A binding site made largely of hydrophobic side chains poses a problem of shape, because it offers few charges or polar groups to orient a partner. The site on this DUF1805 domain-containing protein was of that kind, with aromatic and aliphatic residues spread across strands, loops and a stretch of helix. The binder was a nanobody of 120 residues. All structures and binding changes described here were computed predictions, not laboratory measurements.

Target sequence: MAQVEVEINGKKEQGFEIPLPTAPLVGVYSSNGFVMCGYLNLSAAEKLGVSAAMVKGVKTVDDLLKASIQGMTKKAEEKGVKIGMTGKEALSLLS

Starting nanobody: DVQLVESGGGLVQAGGSLRLSCAASGFTSNTFFMYWGRQAPGKGREWVSFIWWADDDTAYASSVKGRFTISRDNAKNTLYLQMNNLKPEDTALYYCAKFSFRGGKPELSWGQGTQVTVSS

Folding the sequences together gives this model.
């Protein structure tokens, strides 16, 4: 696993890249939510009451920051996360 | 604070087996996924095996597939790694890691690791 630091709104947040056989598991999280690749189980995240959003087609944290949000939990939506914004924009709202 | 404590490492001859355990306190319902990683001397961290906590879907690094098996025991709150047919290149510090939620906040935690040394 590669752990990657990223800067969101002047804060250092943590990312991870786990190379799995089909596609890497990629995510970035902060204290108030996270964005993750297509492996994210949004239904499970919703049941846990967390602020989470999903992107697809990413292989690195940098890809994730540039990719478009394609789904999110209600709590993430309440914080302003919307379909089509970038992962970086979503993380700014979740930070 | 969630603590992860690995055990079961040791010195073993090539071809041998070890079973690693990762004991976790206070957290089963909030776990999203767990995995085993390893770090060999002078090398970066490498993932070994992964498990989704909700449905036990698993994955393995190609270097260990067919030799290592990840599993869990919910009654004991313990993650396992059964390592068979060990090779000298499997020598590393093995650690477990967990992605979970605490009070709605995401958290990635990992233990200090257990040393596995495979002699030729």

Numbering runs sequentially along each chain and follows no antibody convention. At the start, the binder's CDR1 placed F32, F33 and Y35 against the target, while F50 and W52 of CDR2 met around target L25. Framework W47 covered target I18 to P21 and hydrogen bonded to the backbone of P19. In CDR3, F99, F101, P106 and L108 gathered around target Y29 and F34. A script chose the substitutions, all in the binder, and applied them each time to the best design so far.

The first design, L108I, was predicted to bind worse than the start. Leucine had rested against target Y29, whereas the isoleucine variant could not be placed on the target with confidence. Since the two side chains are isomers of similar hydrophobicity, the result suggested that branching next to the backbone fitted less well here.

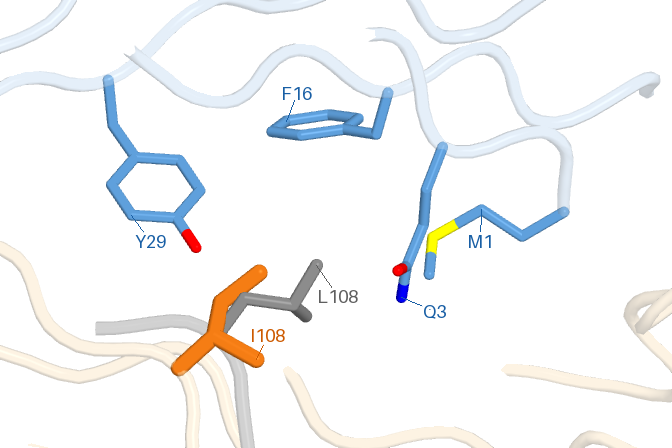
L108I beside target M1, Q3, F16 and Y29, with the old side chain in gray, the new one in orange and target residues in blue. These views use one predicted model apiece and draw its polar contacts as dashes; the text counts only contacts that most of the models share.

P106N was predicted to be neutral. Proline had lain against target Y29, G33 and F34. Asparagine kept the F34 contact, hydrogen bonded to the backbone of target S30 and paired its own backbone with that of S31. Binder F101 lost target F34, and binder F32 traded L40 for V50. The new hydrogen bonds may simply have offset the lost packing, and the starting design was retained.

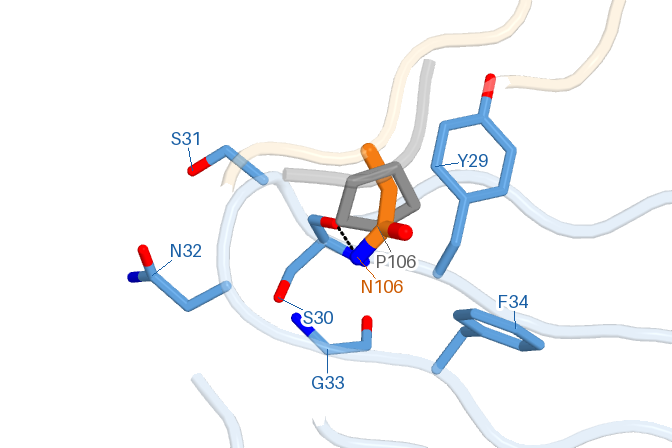
P106N with the target segment from Y29 to F34.

T28I and F32L together were predicted to stabilize the complex. Binder position 28 had no persistent target contact before or after. At position 32, phenylalanine had touched target M36, L40 and L48, while leucine met F34. A smaller, more flexible hydrophobic group may have settled more easily into this patch, though neither substitution was tested alone. Both were carried forward.

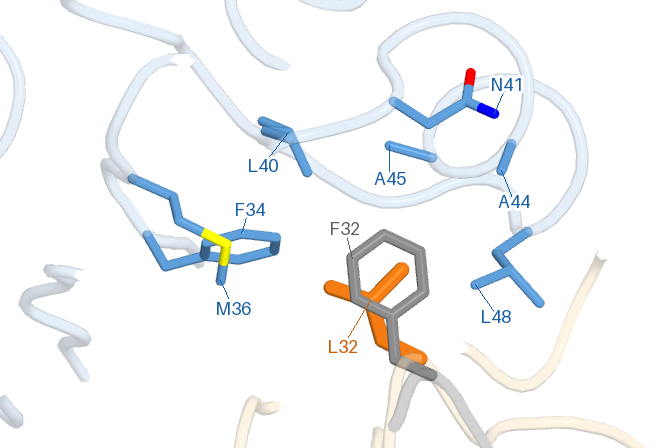
F32L among target F34, M36, L40, A44 and L48.

L108D was predicted to be strongly deleterious relative to this new best design. In place of the leucine contact with target Y29, there was no reliable binding pose at all. Aspartate is shorter and charged, and removing its water beside an aromatic ring was probably costly.

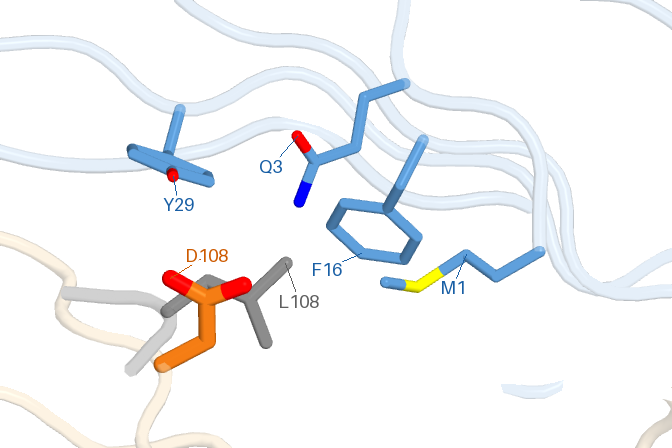
L108D near target M1, Q3, F16 and Y29.

With K105R, predicted binding stayed about the same. Lysine only grazed target S31, and arginine did likewise. Exchanging one long cation for another at the rim apparently altered little, and lysine was kept.

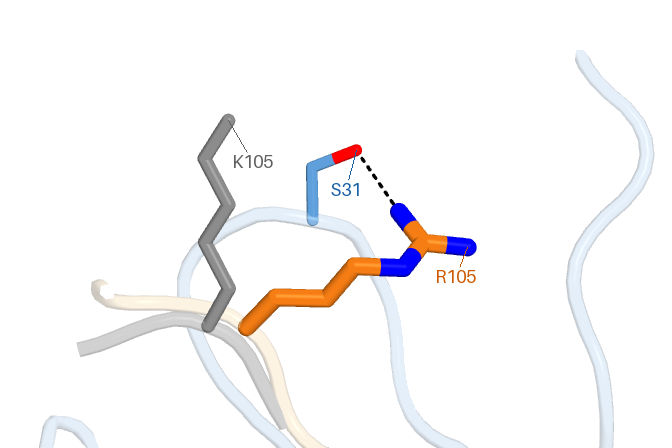
K105R next to target S31.

The design combining F33Y and A54E was predicted to bind far worse. Binder F33 had covered target F16, I18 and L25, and A54 had brushed target A44, but the variant had no dependable pose. Either a hydroxyl in a nonpolar cluster or a carboxylate beside the target helix could have been responsible.

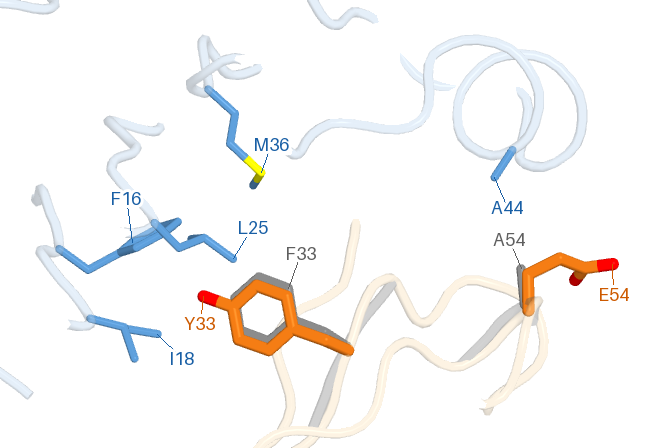
F33Y and A54E, with the variant laid onto the earlier design's pose, near target F16, I18, L25, M36 and A44.

F99W with F101H was predicted to destabilize the complex greatly. Binder F99 had sat among target F16, Y29, F34 and M36, with F101 against F34 and V50. The variant's placement was too uncertain to assign contacts. The larger indole may have crowded the first site, or the more polar imidazole may have suited the second poorly.

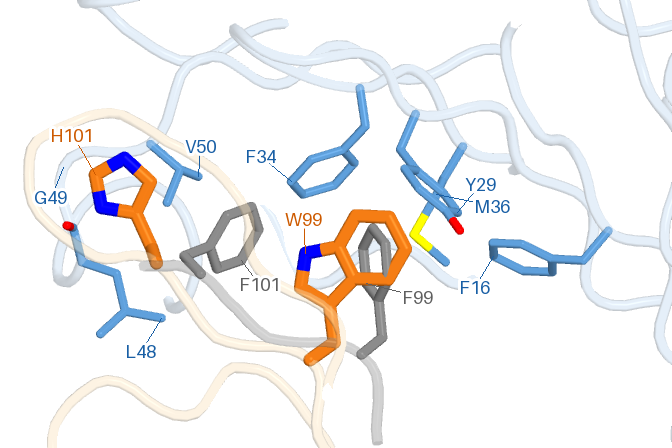
F99W and F101H with target F16, Y29, F34, M36, L48 and V50.

The single substitution F33M was predicted to bind much worse. The ring that had contacted target F16, I18 and L25 was gone, and no confident complex emerged. Methionine is also nonpolar, so this position appeared to need more than hydrophobicity, perhaps the flat, rigid surface of a phenyl ring.

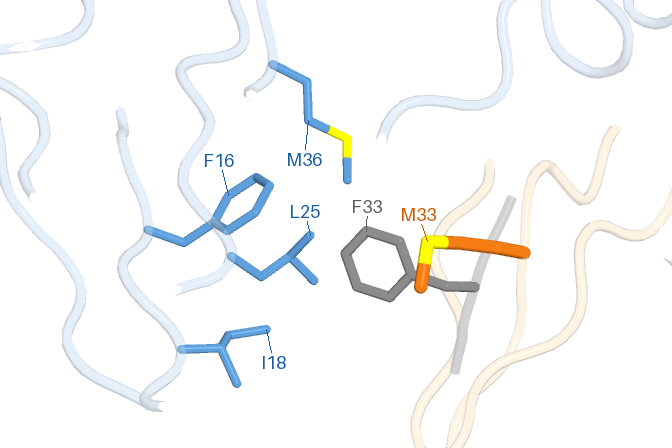
F33M facing target F16, I18, L25 and M36.

W53I with E107R was predicted to bind far better. Neither residue at binder position 53 held a lasting target contact, and arginine at 107 only skimmed target Y29, as glutamate had. The visible gain lay nearby, where binder K105 formed a hydrogen bond to target N32. Reversing a charge in CDR3 or removing bulk from CDR2 may have adjusted the loops, but the contacts did not show which mattered. This became the best design so far.

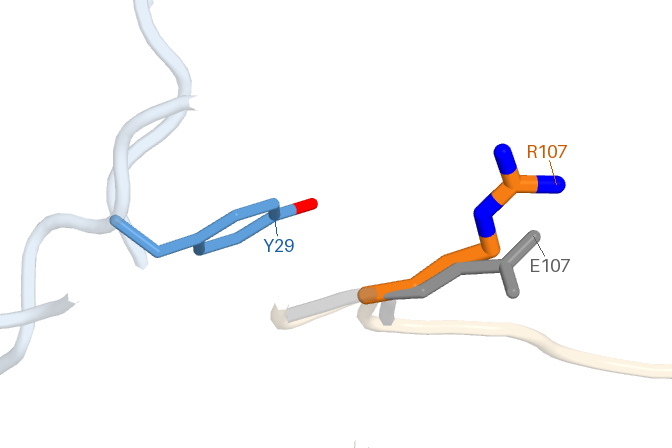
E107R beside target Y29.

Pairing F33Y with F101V was predicted to be highly deleterious. Binder F33 had engaged target F16, I18 and L25, and F101 had spanned F34, L48 and V50. The variant could not be positioned reliably. Valine may have been too short for its patch, and tyrosine again brought a hydroxyl toward nonpolar neighbors, although F33Y was never tested by itself.

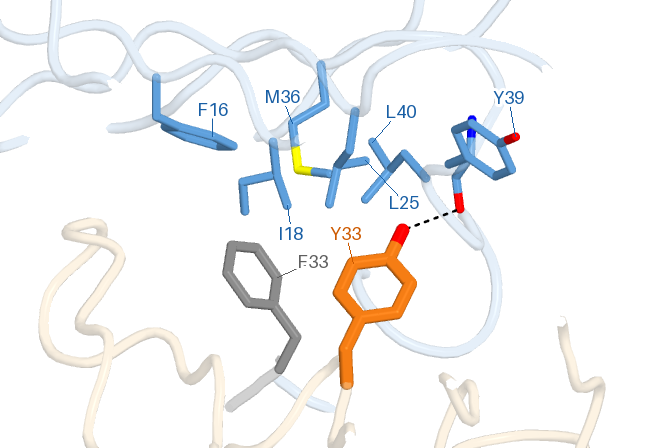
F33Y among target F16, I18, L25, M36, Y39 and L40.

Y35W and R107P were predicted to destabilize the complex markedly. Tryptophan preserved tyrosine's contacts with target M1 and I18, and proline met target Y29 more fully than arginine had. However, binder K105 lost its hydrogen bond to target N32, binder F101 moved from L48 toward N32 and G33, and binder L32 lost M36. Proline may have reshaped CDR3 at a net cost, though the bulkier tryptophan could also have contributed.

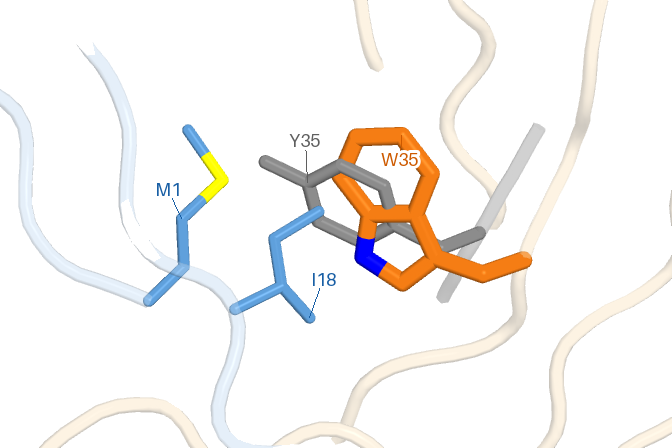
Y35W against target M1 and I18.

S100G was predicted to be beneficial. Neither serine nor glycine made steady contact with the target, so the effect seemed indirect. Binder Y35 gained a hydrogen bond to the backbone of target M1, while binder F50 and L108 reached target I18 and M1, respectively. In exchange, binder F33 and A59 released target L25 and P21. Glycine's backbone freedom, between F99 and F101, may have let the nanobody seat itself differently. The substitution joined the best design so far.

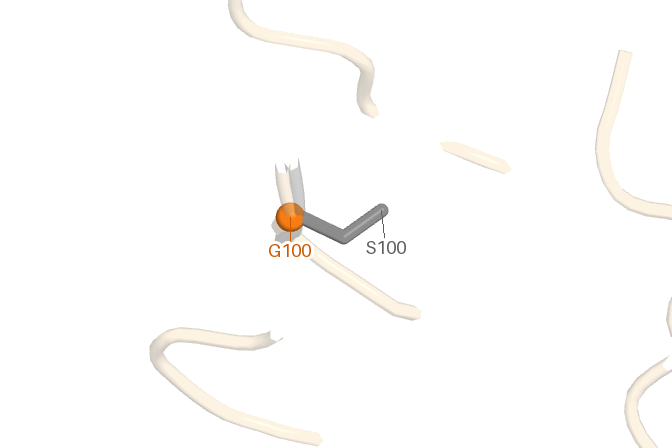
S100G, with no target residue close enough to be drawn.

The design carrying Y35A and L108V was predicted to bind far worse. Tyrosine had supplied the hydrogen bond to target M1 and contacts with M1 and I18, while leucine had bridged M1 and Y29. No trustworthy pose remained. Shortening both side chains probably left the target's N-terminus poorly covered.

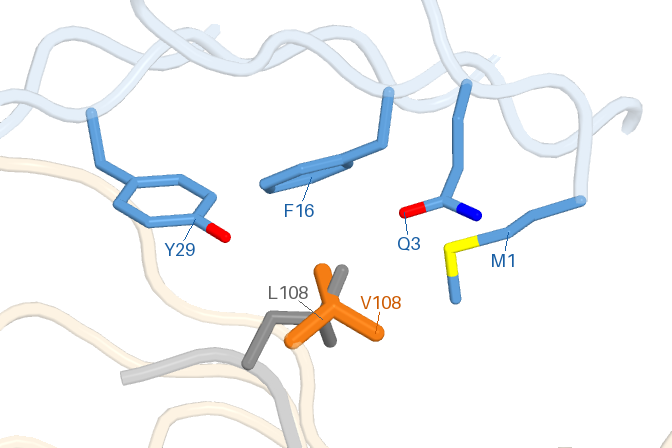
L108V, with the variant laid onto the earlier design's pose, near target M1, Q3, F16 and Y29.

W52I with L108D was predicted to be severely deleterious. Binder W52 had stretched across target L25, M36 and Y39, and L108 had touched M1 and Y29, but the variant's binding mode was uncertain. Because L108D alone had already carried a large predicted penalty, this design said little about isoleucine at position 52.

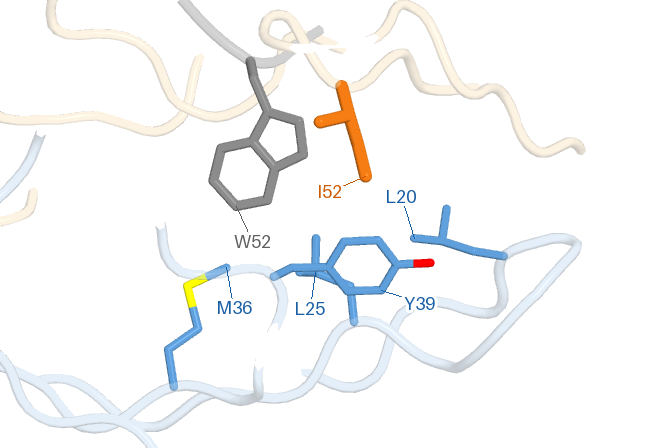
W52I with target L20, L25, M36 and Y39.

N30D and F50Y together were predicted to destabilize the complex substantially. Binder position 30 stayed in glancing contact with target L48. Phenylalanine at 50 had touched target I18, L20 and L25, but tyrosine retained only L20. Binder Y35 lost its hydrogen bond, and binder L32 slid from target M36 and L40 toward A44, A45 and L48. A hydroxyl that was hard to bury may have displaced the interface, although an effect of the new charge could not be excluded.

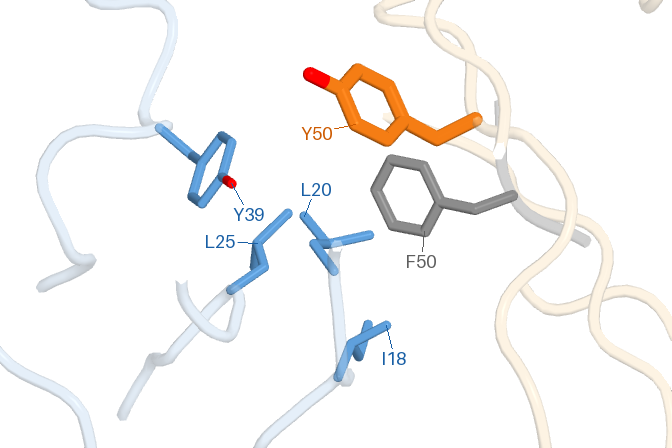
F50Y near target I18, L20, L25 and Y39.

F99N with G104D was predicted to be roughly neutral. Phenylalanine's contacts with target F16, Y29, F34 and M36 dwindled to a light touch of asparagine on Y29, and aspartate lost glycine's marginal contacts with target N32 and V50. Binder L32 again shifted from target M36 and L40 toward the helix, and binder F33 lost I18. The contacts did not explain why these losses were tolerated. Neither substitution was kept.

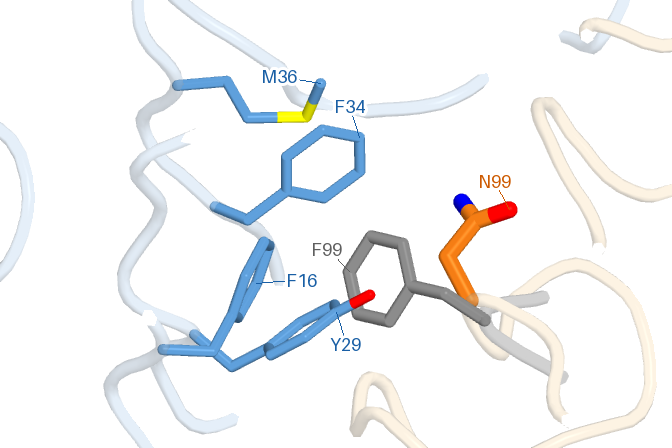
F99N among target F16, Y29, F34 and M36.

D57E was predicted to leave binding essentially unchanged. Neither acid engaged the target steadily from this CDR2 position, so an extra methylene with the same charge presumably had little to affect. Aspartate remained.

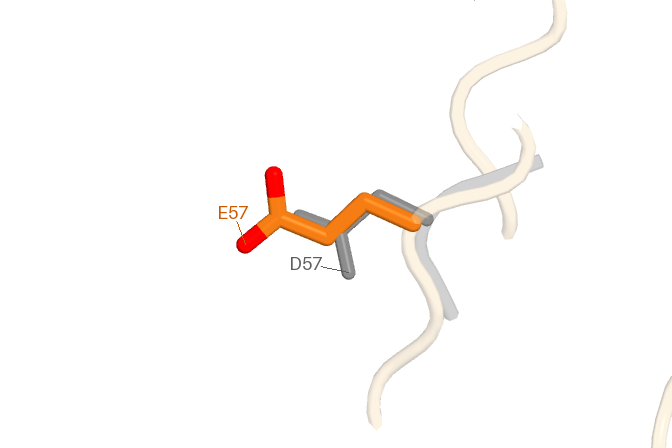
D57E, with no target residue near enough to be shown.

The Y35P design was predicted to bind much worse. Proline made only faint contact with target M1, giving up tyrosine's hydrogen bond and its contact with I18. Binder F50 also lost target I18, and binder L32 lost M36 and L40. New contacts from binder F33 to target L25 and M36, and a hydrogen bond from binder W110 to target Q3, evidently did not compensate. Besides removing the phenol, proline may have distorted the binder's backbone.

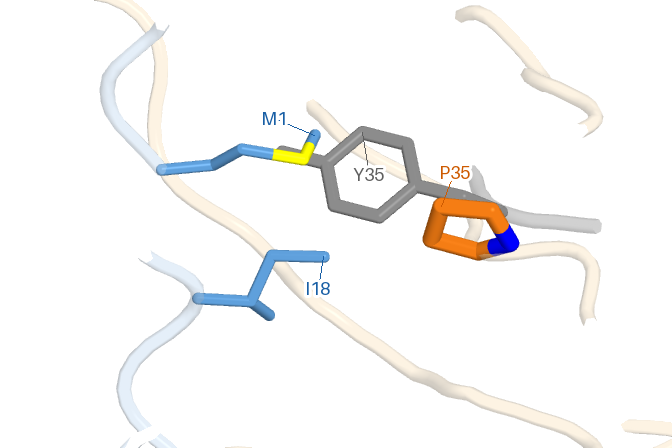
Y35P beside target M1 and I18.

F99M was predicted to be strongly deleterious. The phenyl ring had contacted target F16, Y29, F34 and M36, whereas methionine yielded no well-defined complex. Lost aromatic packing could not be the whole explanation, because asparagine had been tolerated here alongside G104D. The difference remained unresolved.

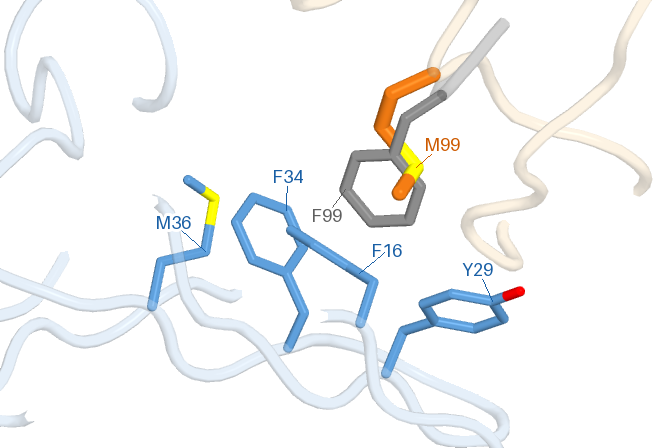
F99M facing target F16, Y29, F34 and M36.

The best design overall carried T28I, F32L, W53I, S100G and E107R. It was predicted to bind far better than the start, with a confidently modelled interface.

Final nanobody: DVQLVESGGGLVQAGGSLRLSCAASGFISNTLFMYWGRQAPGKGREWVSFIWIADDDTAYASSVKGRFTISRDNAKNTLYLQMNNLKPEDTALYYCAKFGFRGGKPRLSWGQGTQVTVSS

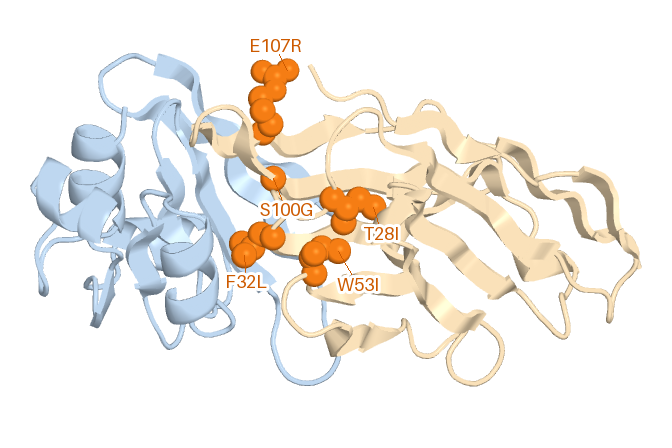
The whole final complex, with the target in pale blue, the binder in pale orange and the side chains that differ from the start as orange spheres.

The predictions favored a broad, closely fitted hydrophobic face. Binder F33, W47, F50 and W52 covered the target surface around F16, I18, L20, L25 and Y39. Binder L32, F99, F101 and P106 surrounded target F34, and L108 lay between target M1 and Y29, with W110 also against M1. Single substitutions supported phenylalanine at 33, tyrosine at 35 and leucine at 108. Phenylalanine was also the safest choice at 50, 99 and 101, although the evidence came from paired substitutions at 50 and 101 and was mixed at 99. Hydrogen bonds from binder Y35, W47 and K105 to target M1, P19 and N32 completed the interface.

The predicted gains came with a smaller hydrophobic residue at binder position 32 and with loop substitutions that made little or no target contact, of which only glycine at 100 was isolated. The predictions argued against aspartate or beta branching at 108, methionine in place of the rings at 33 and 99, and proline at 35. Less certainly, they also disfavored adding hydroxyls to the rings at 33 and 50, where the target presented mainly nonpolar side chains.